Design review of a nanobody against a cyanobacterial DUF1830 protein

The site on this DUF1830 domain-containing protein from Cyanophyceae asks a binder to cover exposed hydrophobic side chains while accommodating the charged ones among them. Its strands present isoleucine and valine alongside arginine and glutamate, and its loops add aromatic rings and a stretch rich in glycine, serine and alanine that offers little side chain to grip.

The target sequence is: MNSLSSQASPKNLCCYVNSTRHIQIARIIDVPNWYFERVVFPGERLMFEAPLEAHLEIHTGSMASAILMDTIPCERLRVRSSVSAASL

The starting nanobody (VHH) is: EVQLVESGGGLVQPGRSLTLSCAASGFTVSTYLMGWYRQAPGKQRELVAAIYEDRTAYADSVKGRFTISRDNAKNSIYLQMNSLRPEDTALYYCARWGFGRGEPLHLYWGQGTQVTVSS

The predicted pose of the binder on its target:
Amino acid sequence: MNSLSSQASPKNLCCYVNSTRHIQIARIIDVPNWYFERVVFPGERLMFEAPLEAHLEIHTGSMASAILMDTIPCERLRVRSSVSAASL
Amino acid sequence: EVQLVESGGGLVQPGRSLTLSCAASGFTVSTYLMGWYRQAPGKQRELVAAIYEDRTAYADSVKGRFTISRDNAKNSIYLQMNSLRPEDTALYYCARWGFGRGEPLHLYWGQGTQVTVSS
């Protein structure tokens, strides 16, 4: 249970890659008392720390209006392994 | 109040150049993702170029011909359009993404400036 009676889960290293040809805005708004937002250009990797229960929203404005394209649990973005590239 | 005022459009012959300007007020252009969109008659509005901090991106159809730039002192962005083609004919809009601290993610638009490329 991710209750408000406990502290936020520890943050884990995550990696998101914008593999599209569109500019994206990546943001997390579902963690109490914490806000994350980054612009991710085509082909960029975004390295960030977040609680695994958080959800990364992917928005794009390549159309006439901003459109929510994806909502990704950070667990799926977790950099795994004690010898991951982030540890070097 | 966020305002974006485009200027510099006109009628030009193919192969010629134009510079579009966008004067912004109500916010600081250097802290936002800014861009140029265009809409030809009967078509959807499409991204032409974008700038954020020191990064830029361009539509494939304009790469190598168009250059987006920003002048922080004038709180403005520009679009240098070279080697213009008839298919570049469109209403060109300056745009700002609205983001930051729970702000809804949407685009703010100016009124547009018309570019017509014909012989």

Residues are numbered sequentially along each chain, not by an antibody scheme. In the starting model, the binder's CDR2 lies against target I23, V39, F41 and E44. CDR3 covers target I25, R27, Y35, E37 and H59 and, together with several framework residues, meets the target loop from G61 to A66. All structures here are computed, and each effect reflects a predicted assessment of the interface rather than a measurement. Every variant is built on, and compared with, the best design so far, called the incumbent.

Following W97->N in CDR3, the target is predicted to be bound about as well as by the incumbent. The tryptophan rests against target I25, T60, G61 and A66, whereas asparagine only grazes I25 and G61. The contacts do not explain why so much packing can go at no apparent cost. W97 stays.

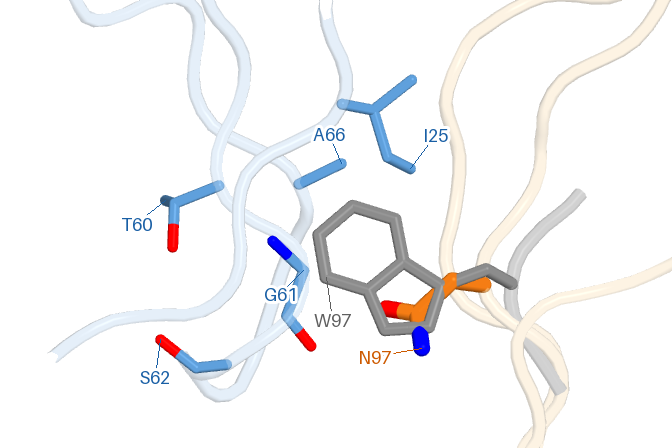
W97->N beside target I25, T60, G61, S62 and A66, with the old side chain gray, the new one orange and target residues blue. The close-ups each come from a single predicted structure, whose polar contacts are dashed; the description keeps to bonds found in a majority of the models.

Introducing G100->R in CDR3 is expected to leave binding intact. The glycine backbone hydrogen-bonds to target E37, and the arginine gives up that bond for a marginal contact with target R27. Its positive charge finds no salt bridge, and the mutation is not kept.

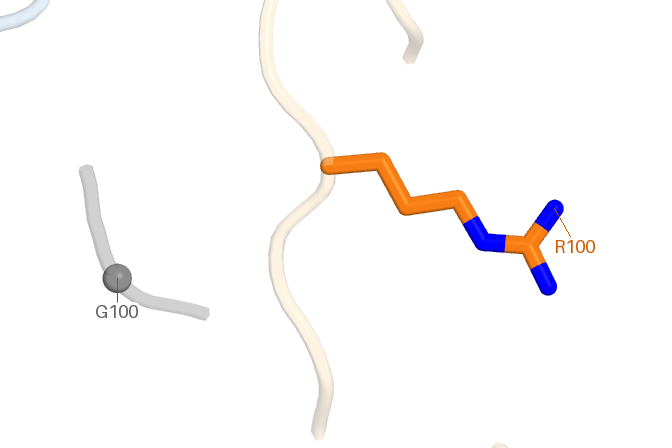
G100->R, with the old binder laid onto the new pose.

For the variant combining R101->T and G102->D in CDR3, the modelled interface binds much as before. Arginine's packing against target Y35 gives way to a backbone hydrogen bond with the same residue, perhaps an even trade. Position 102 has no lasting contact as either glycine or aspartate. Neither mutation is carried forward.

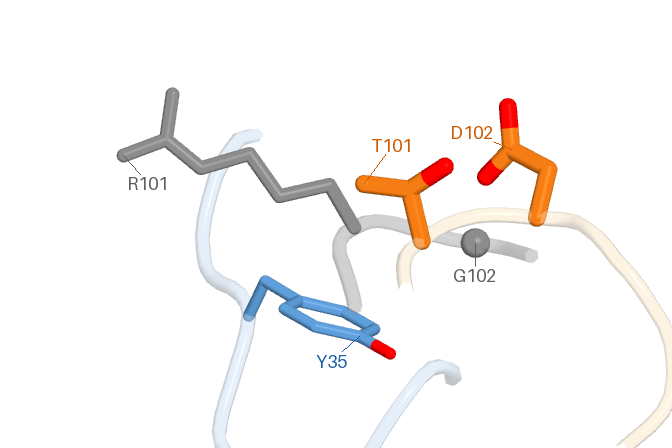
R101->T and G102->D, shown with target Y35.

The H106->L variant, also in CDR3, is predicted to bind the target about the same. Histidine just reaches target A66, and leucine just reaches S65. A side chain this peripheral probably buries too little surface for added hydrophobicity to matter, and the incumbent stands.

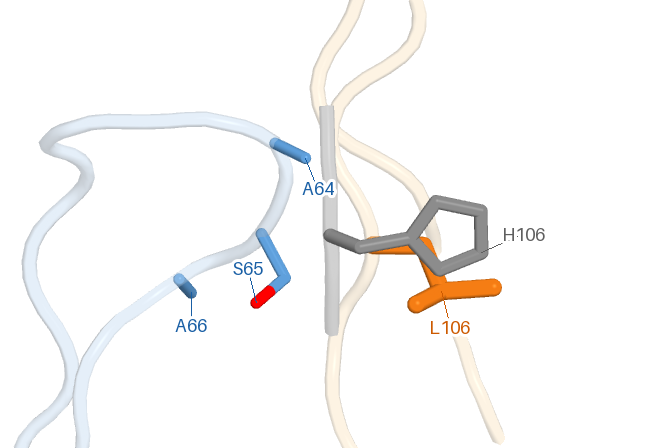
H106->L near target A64, S65 and A66.

Computed binding strength for the G100->I variant seems level with the incumbent. The backbone hydrogen bond to target E37 disappears again, and the branched side chain only brushes target Y35. In the starting loop, that bond appears dispensable. Glycine remains.

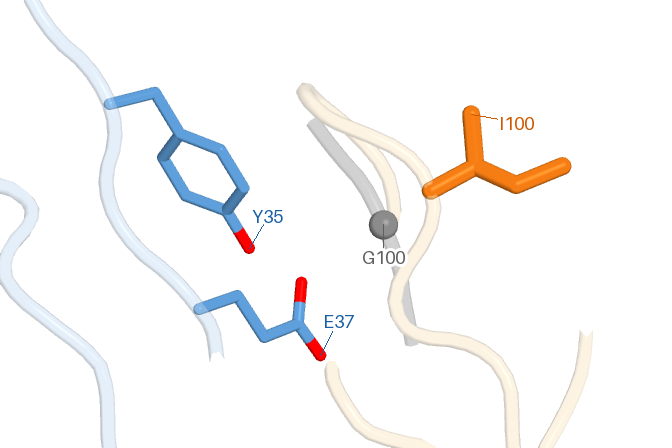
G100->I with target Y35 and E37.

Following R101->P in CDR3, the target is predicted to be bound better than by the incumbent. Both residues lie against target Y35, so the gain involves no new partner. Proline rings sit well on aromatic faces and restrict the backbone, which may hold the loop in a shape suited to the site. This variant becomes the incumbent.

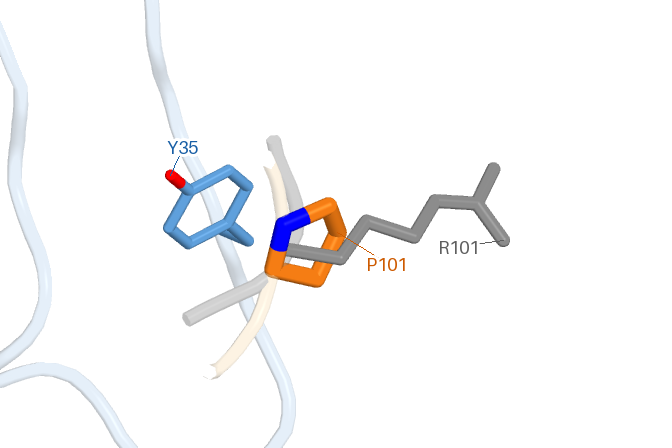
R101->P beside target Y35.

Introducing R55->H in CDR2 lowers predicted binding. Arginine lies along target F41 and forms a salt bridge with target E44. Histidine preserves the F41 contact, but it is shorter and mostly uncharged, and the lost salt bridge is the likely cost. R55 is retained.

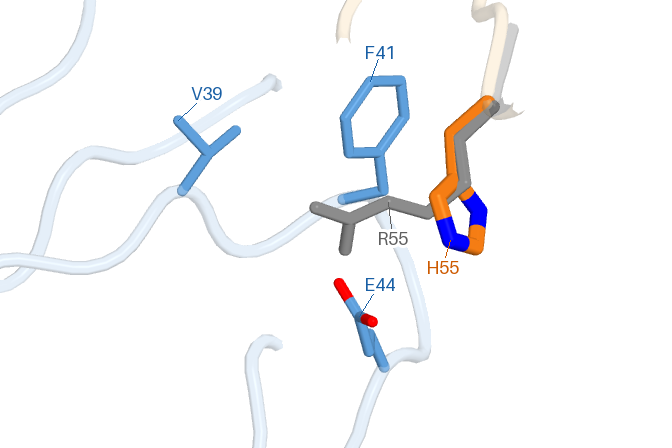
R55->H with target V39, F41 and E44.

For the A57->D variant in CDR2, the modelled interface binds better. Aspartate keeps alanine's contacts with target I23 and F41 and extends to P42, while binder W97 loses touch with target A66. The added reach may help, as may a negative charge in the vicinity of target R21, although no salt bridge between them is seen. D57 joins P101 in the incumbent.

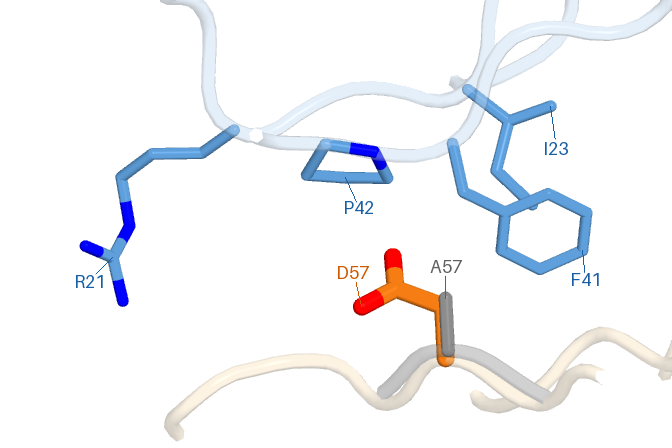
A57->D among target R21, I23, F41 and P42.

The variant pairing G100->R with P101->S is predicted to bind the target worse. In this incumbent, the G100 backbone hydrogen-bonds to both target Y35 and E37, and P101 leans on Y35. Both replacements merely skim Y35. New packing by binder L33 on target I25 and V39, and by W97 on target A66, apparently does not compensate. This variant alone cannot divide the loss between the mutations, and both are dropped.

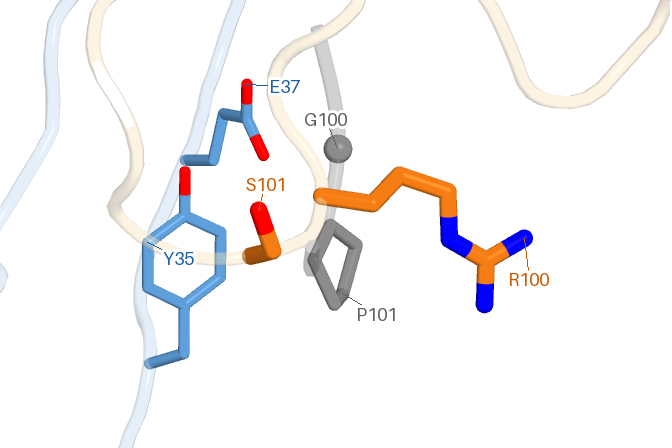
G100->R and P101->S with target Y35 and E37.

Computed binding strength for the R55->S variant seems far lower than for the incumbent. Arginine packs against target F41 and E44 and pairs with the latter's charge. With serine, the binder cannot be placed reliably on the target, so its contacts are unknown. Serine plausibly forfeits both the salt bridge and the packing that histidine preserves. R55 stays.

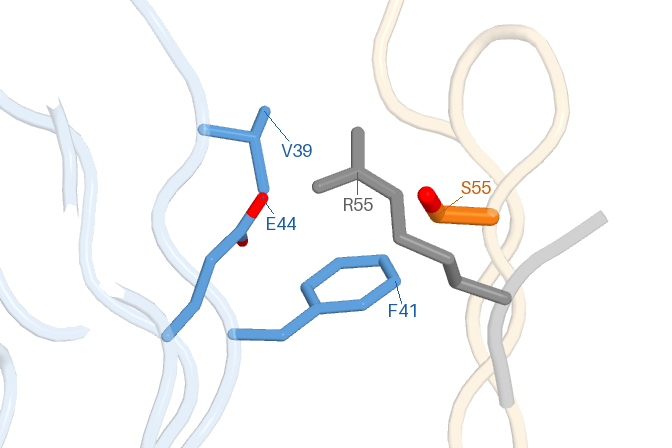
R55->S with target V39, F41 and E44.

Following T56->I in CDR2, the target should be bound about as well as before, according to the prediction. Either side chain makes only glancing contact with target F41. Elsewhere, binder L33 gains target V39, W97 regains target A66, and binder K63 is no longer close to the like charge of target R21. These shifts bring no net benefit, and T56 is kept.

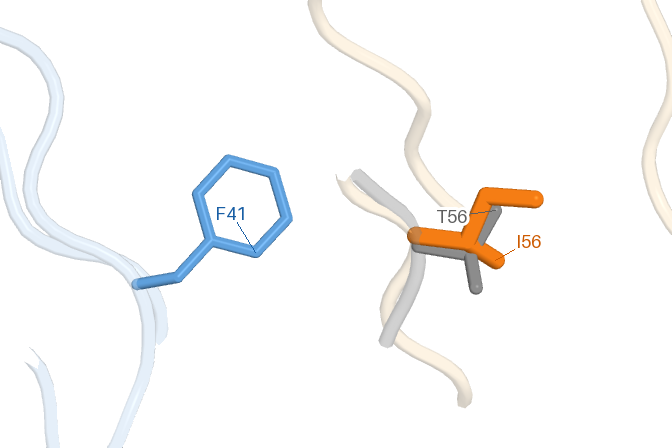
T56->I near target F41.

Introducing Y52->D and R55->Y together in CDR2 sharply lowers predicted binding. The original pair covers target V39 and F41 and supplies the salt bridge to E44, while the variant has no dependable modelled arrangement. Adding an acid and removing a base near a target glutamate is plausibly unfavorable, but each mutation's share is unresolved. Neither is adopted.

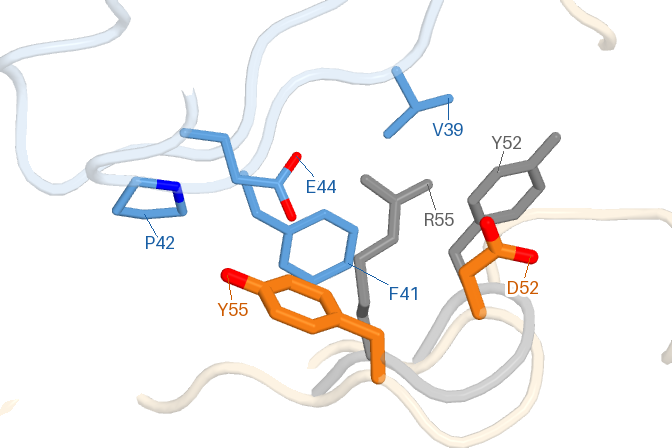
Y52->D and R55->Y, laid onto the earlier design's pose, with target V39, F41, P42 and E44.

For G100->R alone, now on the incumbent carrying P101 and D57, the modelled interface binds worse. The backbone hydrogen bonds to target Y35 and E37 are replaced by a faint contact with Y35, though binder L33 picks up target V39. The same mutation is neutral in the starting design, so context matters, perhaps because the neighboring proline leaves the loop less able to adjust. The incumbent is unchanged.

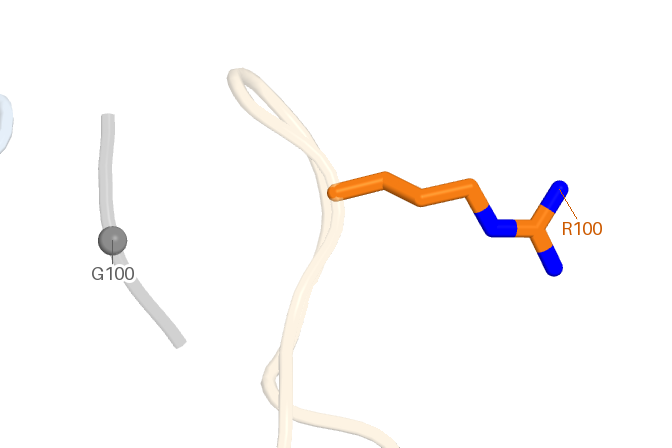
G100->R in the binder carrying P101 and D57, with the old binder laid onto the new pose.

The G100->I variant of this incumbent is also predicted to bind worse. Isoleucine loses both backbone bonds and makes no stable contact of its own, while binder L33 and W97 gain target V39 and A66, respectively. Since chemically unlike replacements both fall short, this version of the loop probably benefits from glycine's backbone freedom. The mutation is set aside.

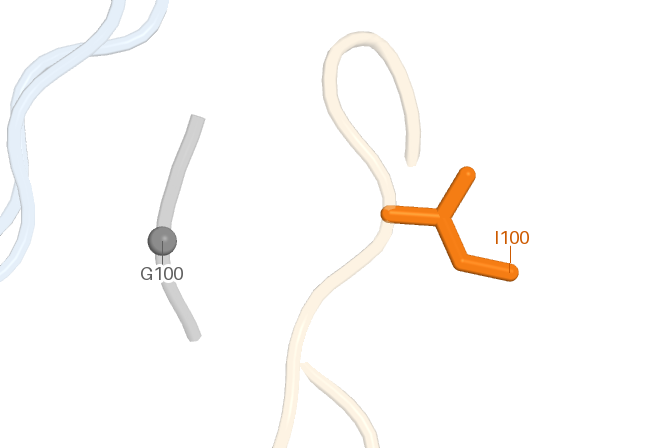
G100->I, with the old binder laid onto the new pose.

Computed binding strength for the variant with D57->I in CDR2 and H106->K in CDR3 seems lower than for the incumbent. Isoleucine meets target I23, F41 and P42 just as aspartate does, and lysine grazes target A66 where histidine has no steady partner. Binder L33 gains target V39, and G100 loses its bond to target Y35. Aspartate's charge may matter beyond its packing, but the lysine could also be responsible. Both mutations are discarded.

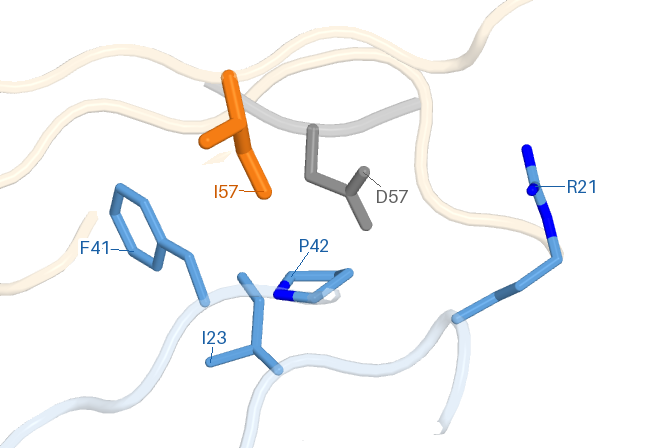
D57->I among target R21, I23, F41 and P42.

Following L105->W in CDR3, the target is predicted to be bound worse than by the incumbent. Leucine sits against target I25, R27 and H59, and tryptophan keeps these and adds A66. The contacts do not account for the loss, although the bulky ring may fit this strand surface awkwardly. L105 stays.

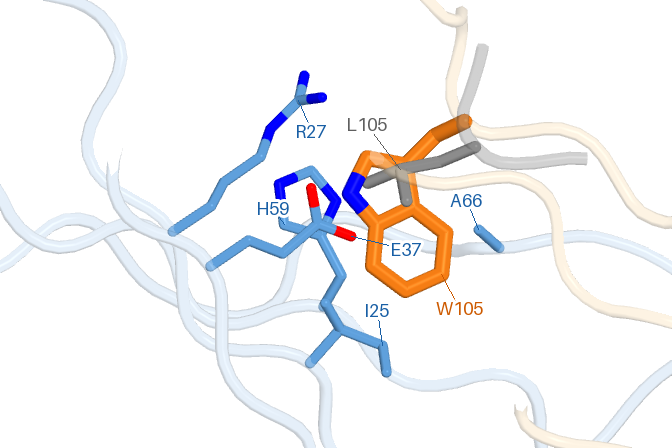
L105->W with target I25, R27, E37, H59 and A66.

Introducing L107->I in CDR3 is expected to leave binding about where it is. Leucine's packing against target S65 and A66 becomes a light touch across G61, M63, A64 and S65, suggesting that this loop accepts either shape. Binder G100 also loses its bond to target Y35, so that bond alone seems not to be decisive. Leucine is retained.

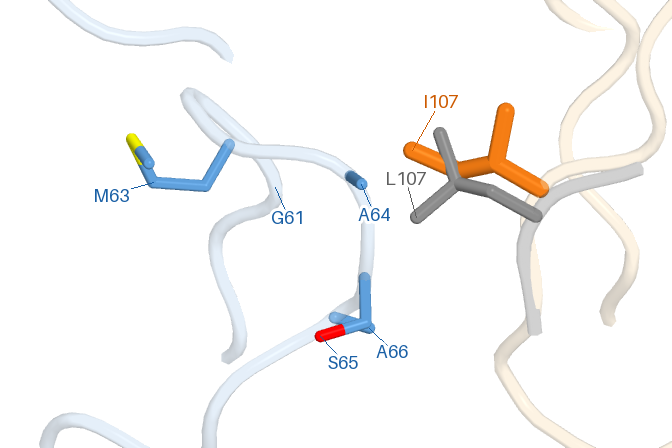
L107->I along target G61, M63, A64, S65 and A66.

For the Y52->D variant in CDR2, the modelled interface binds far worse. Aspartate still contacts target V39 and F41, but a small charged group is probably a poor substitute for an aromatic ring on this hydrophobic patch. Binder D57 also loses target P42, and framework D60 loses a salt bridge to target R21. Extra packing by binder L33 and W97, and the separation of binder K63 from R21, do not make up the difference. Y52 stays.

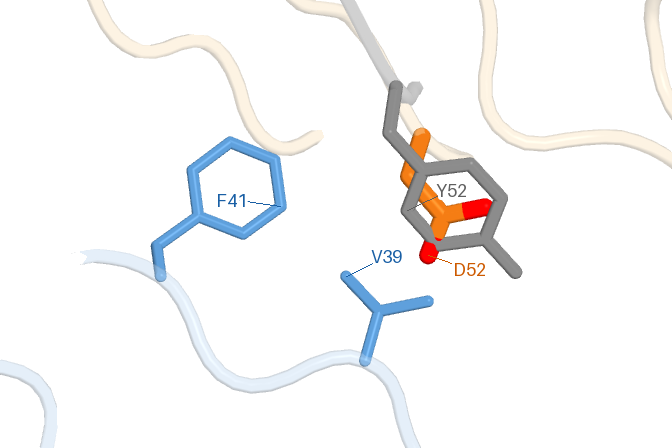
Y52->D against target V39 and F41.

The variant combining G100->R and P104->S in CDR3 is predicted to bind the target far better. Serine hydrogen-bonds to target H59, where proline has no steady contact, while R100 surrenders glycine's bonds to target Y35 and E37 and finds no lasting partner. Binder P101 leaves target Y35 and L105 leaves target I25, as binder L33, Y37 and W97 gain target V39, A64 and I23, respectively.

Because G100->R alone weakens predicted binding on the same incumbent, P104->S is what reverses the outcome, possibly by both adding a hydrogen bond and letting the loop settle differently. Serine is untested alone, so whether it needs R100 is unknown. Both mutations are carried forward.

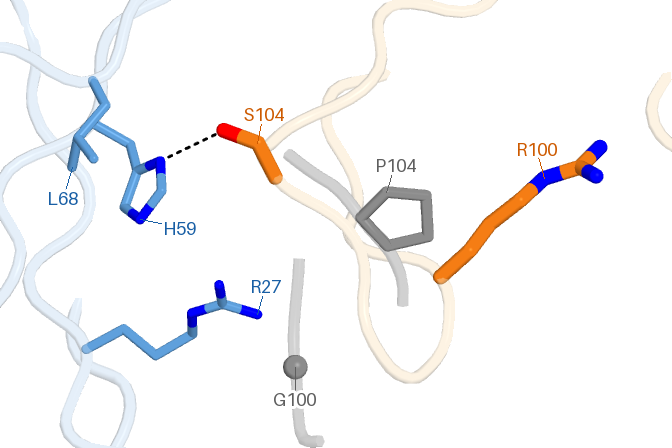
G100->R and P104->S with target R27, H59 and L68, the old binder laid onto the new pose.

The best design overall carries A57->D, G100->R, R101->P and P104->S. Its interface is modelled with confidence, and its predicted binding is far better than that of the start.

Its sequence is: EVQLVESGGGLVQPGRSLTLSCAASGFTVSTYLMGWYRQAPGKQRELVAAIYEDRTDYADSVKGRFTISRDNAKNSIYLQMNSLRPEDTALYYCARWGFRPGESLHLYWGQGTQVTVSS

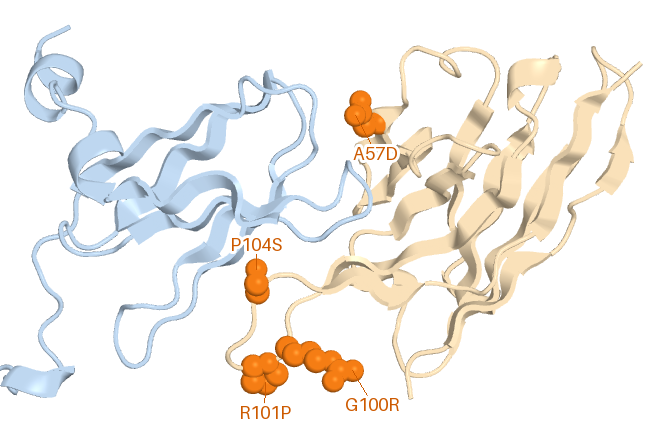
The whole final complex, with the target pale blue, the binder pale orange and side chains that differ from the start as orange spheres.

The predictions favor a binder anchored through CDR2 on target V39, F41 and E44. That means an aromatic ring at binder position 52 to cover the hydrophobic pair, and arginine at 55 to combine packing with a salt bridge. Aspartate is the preferred residue among those tried at 57, beside target I23, F41 and P42. An acid at 52 and a small neutral residue at 55 are the changes most to be avoided, and even histidine at 55 falls short.

In CDR3, the predictions appear to favor loop shape and a well-placed hydrogen bond over bulk. The preferred combination has proline at 101, serine at 104 facing target H59, and leucine rather than tryptophan at 105. Position 100 should be chosen with its neighbors: glycine is favored when 101 and 104 are both proline, whereas arginine is accommodated alongside S104. The single mutations tried at binder positions 56, 97, 106 and 107 change predicted binding little, so these sites appear to offer more latitude than the CDR2 anchors.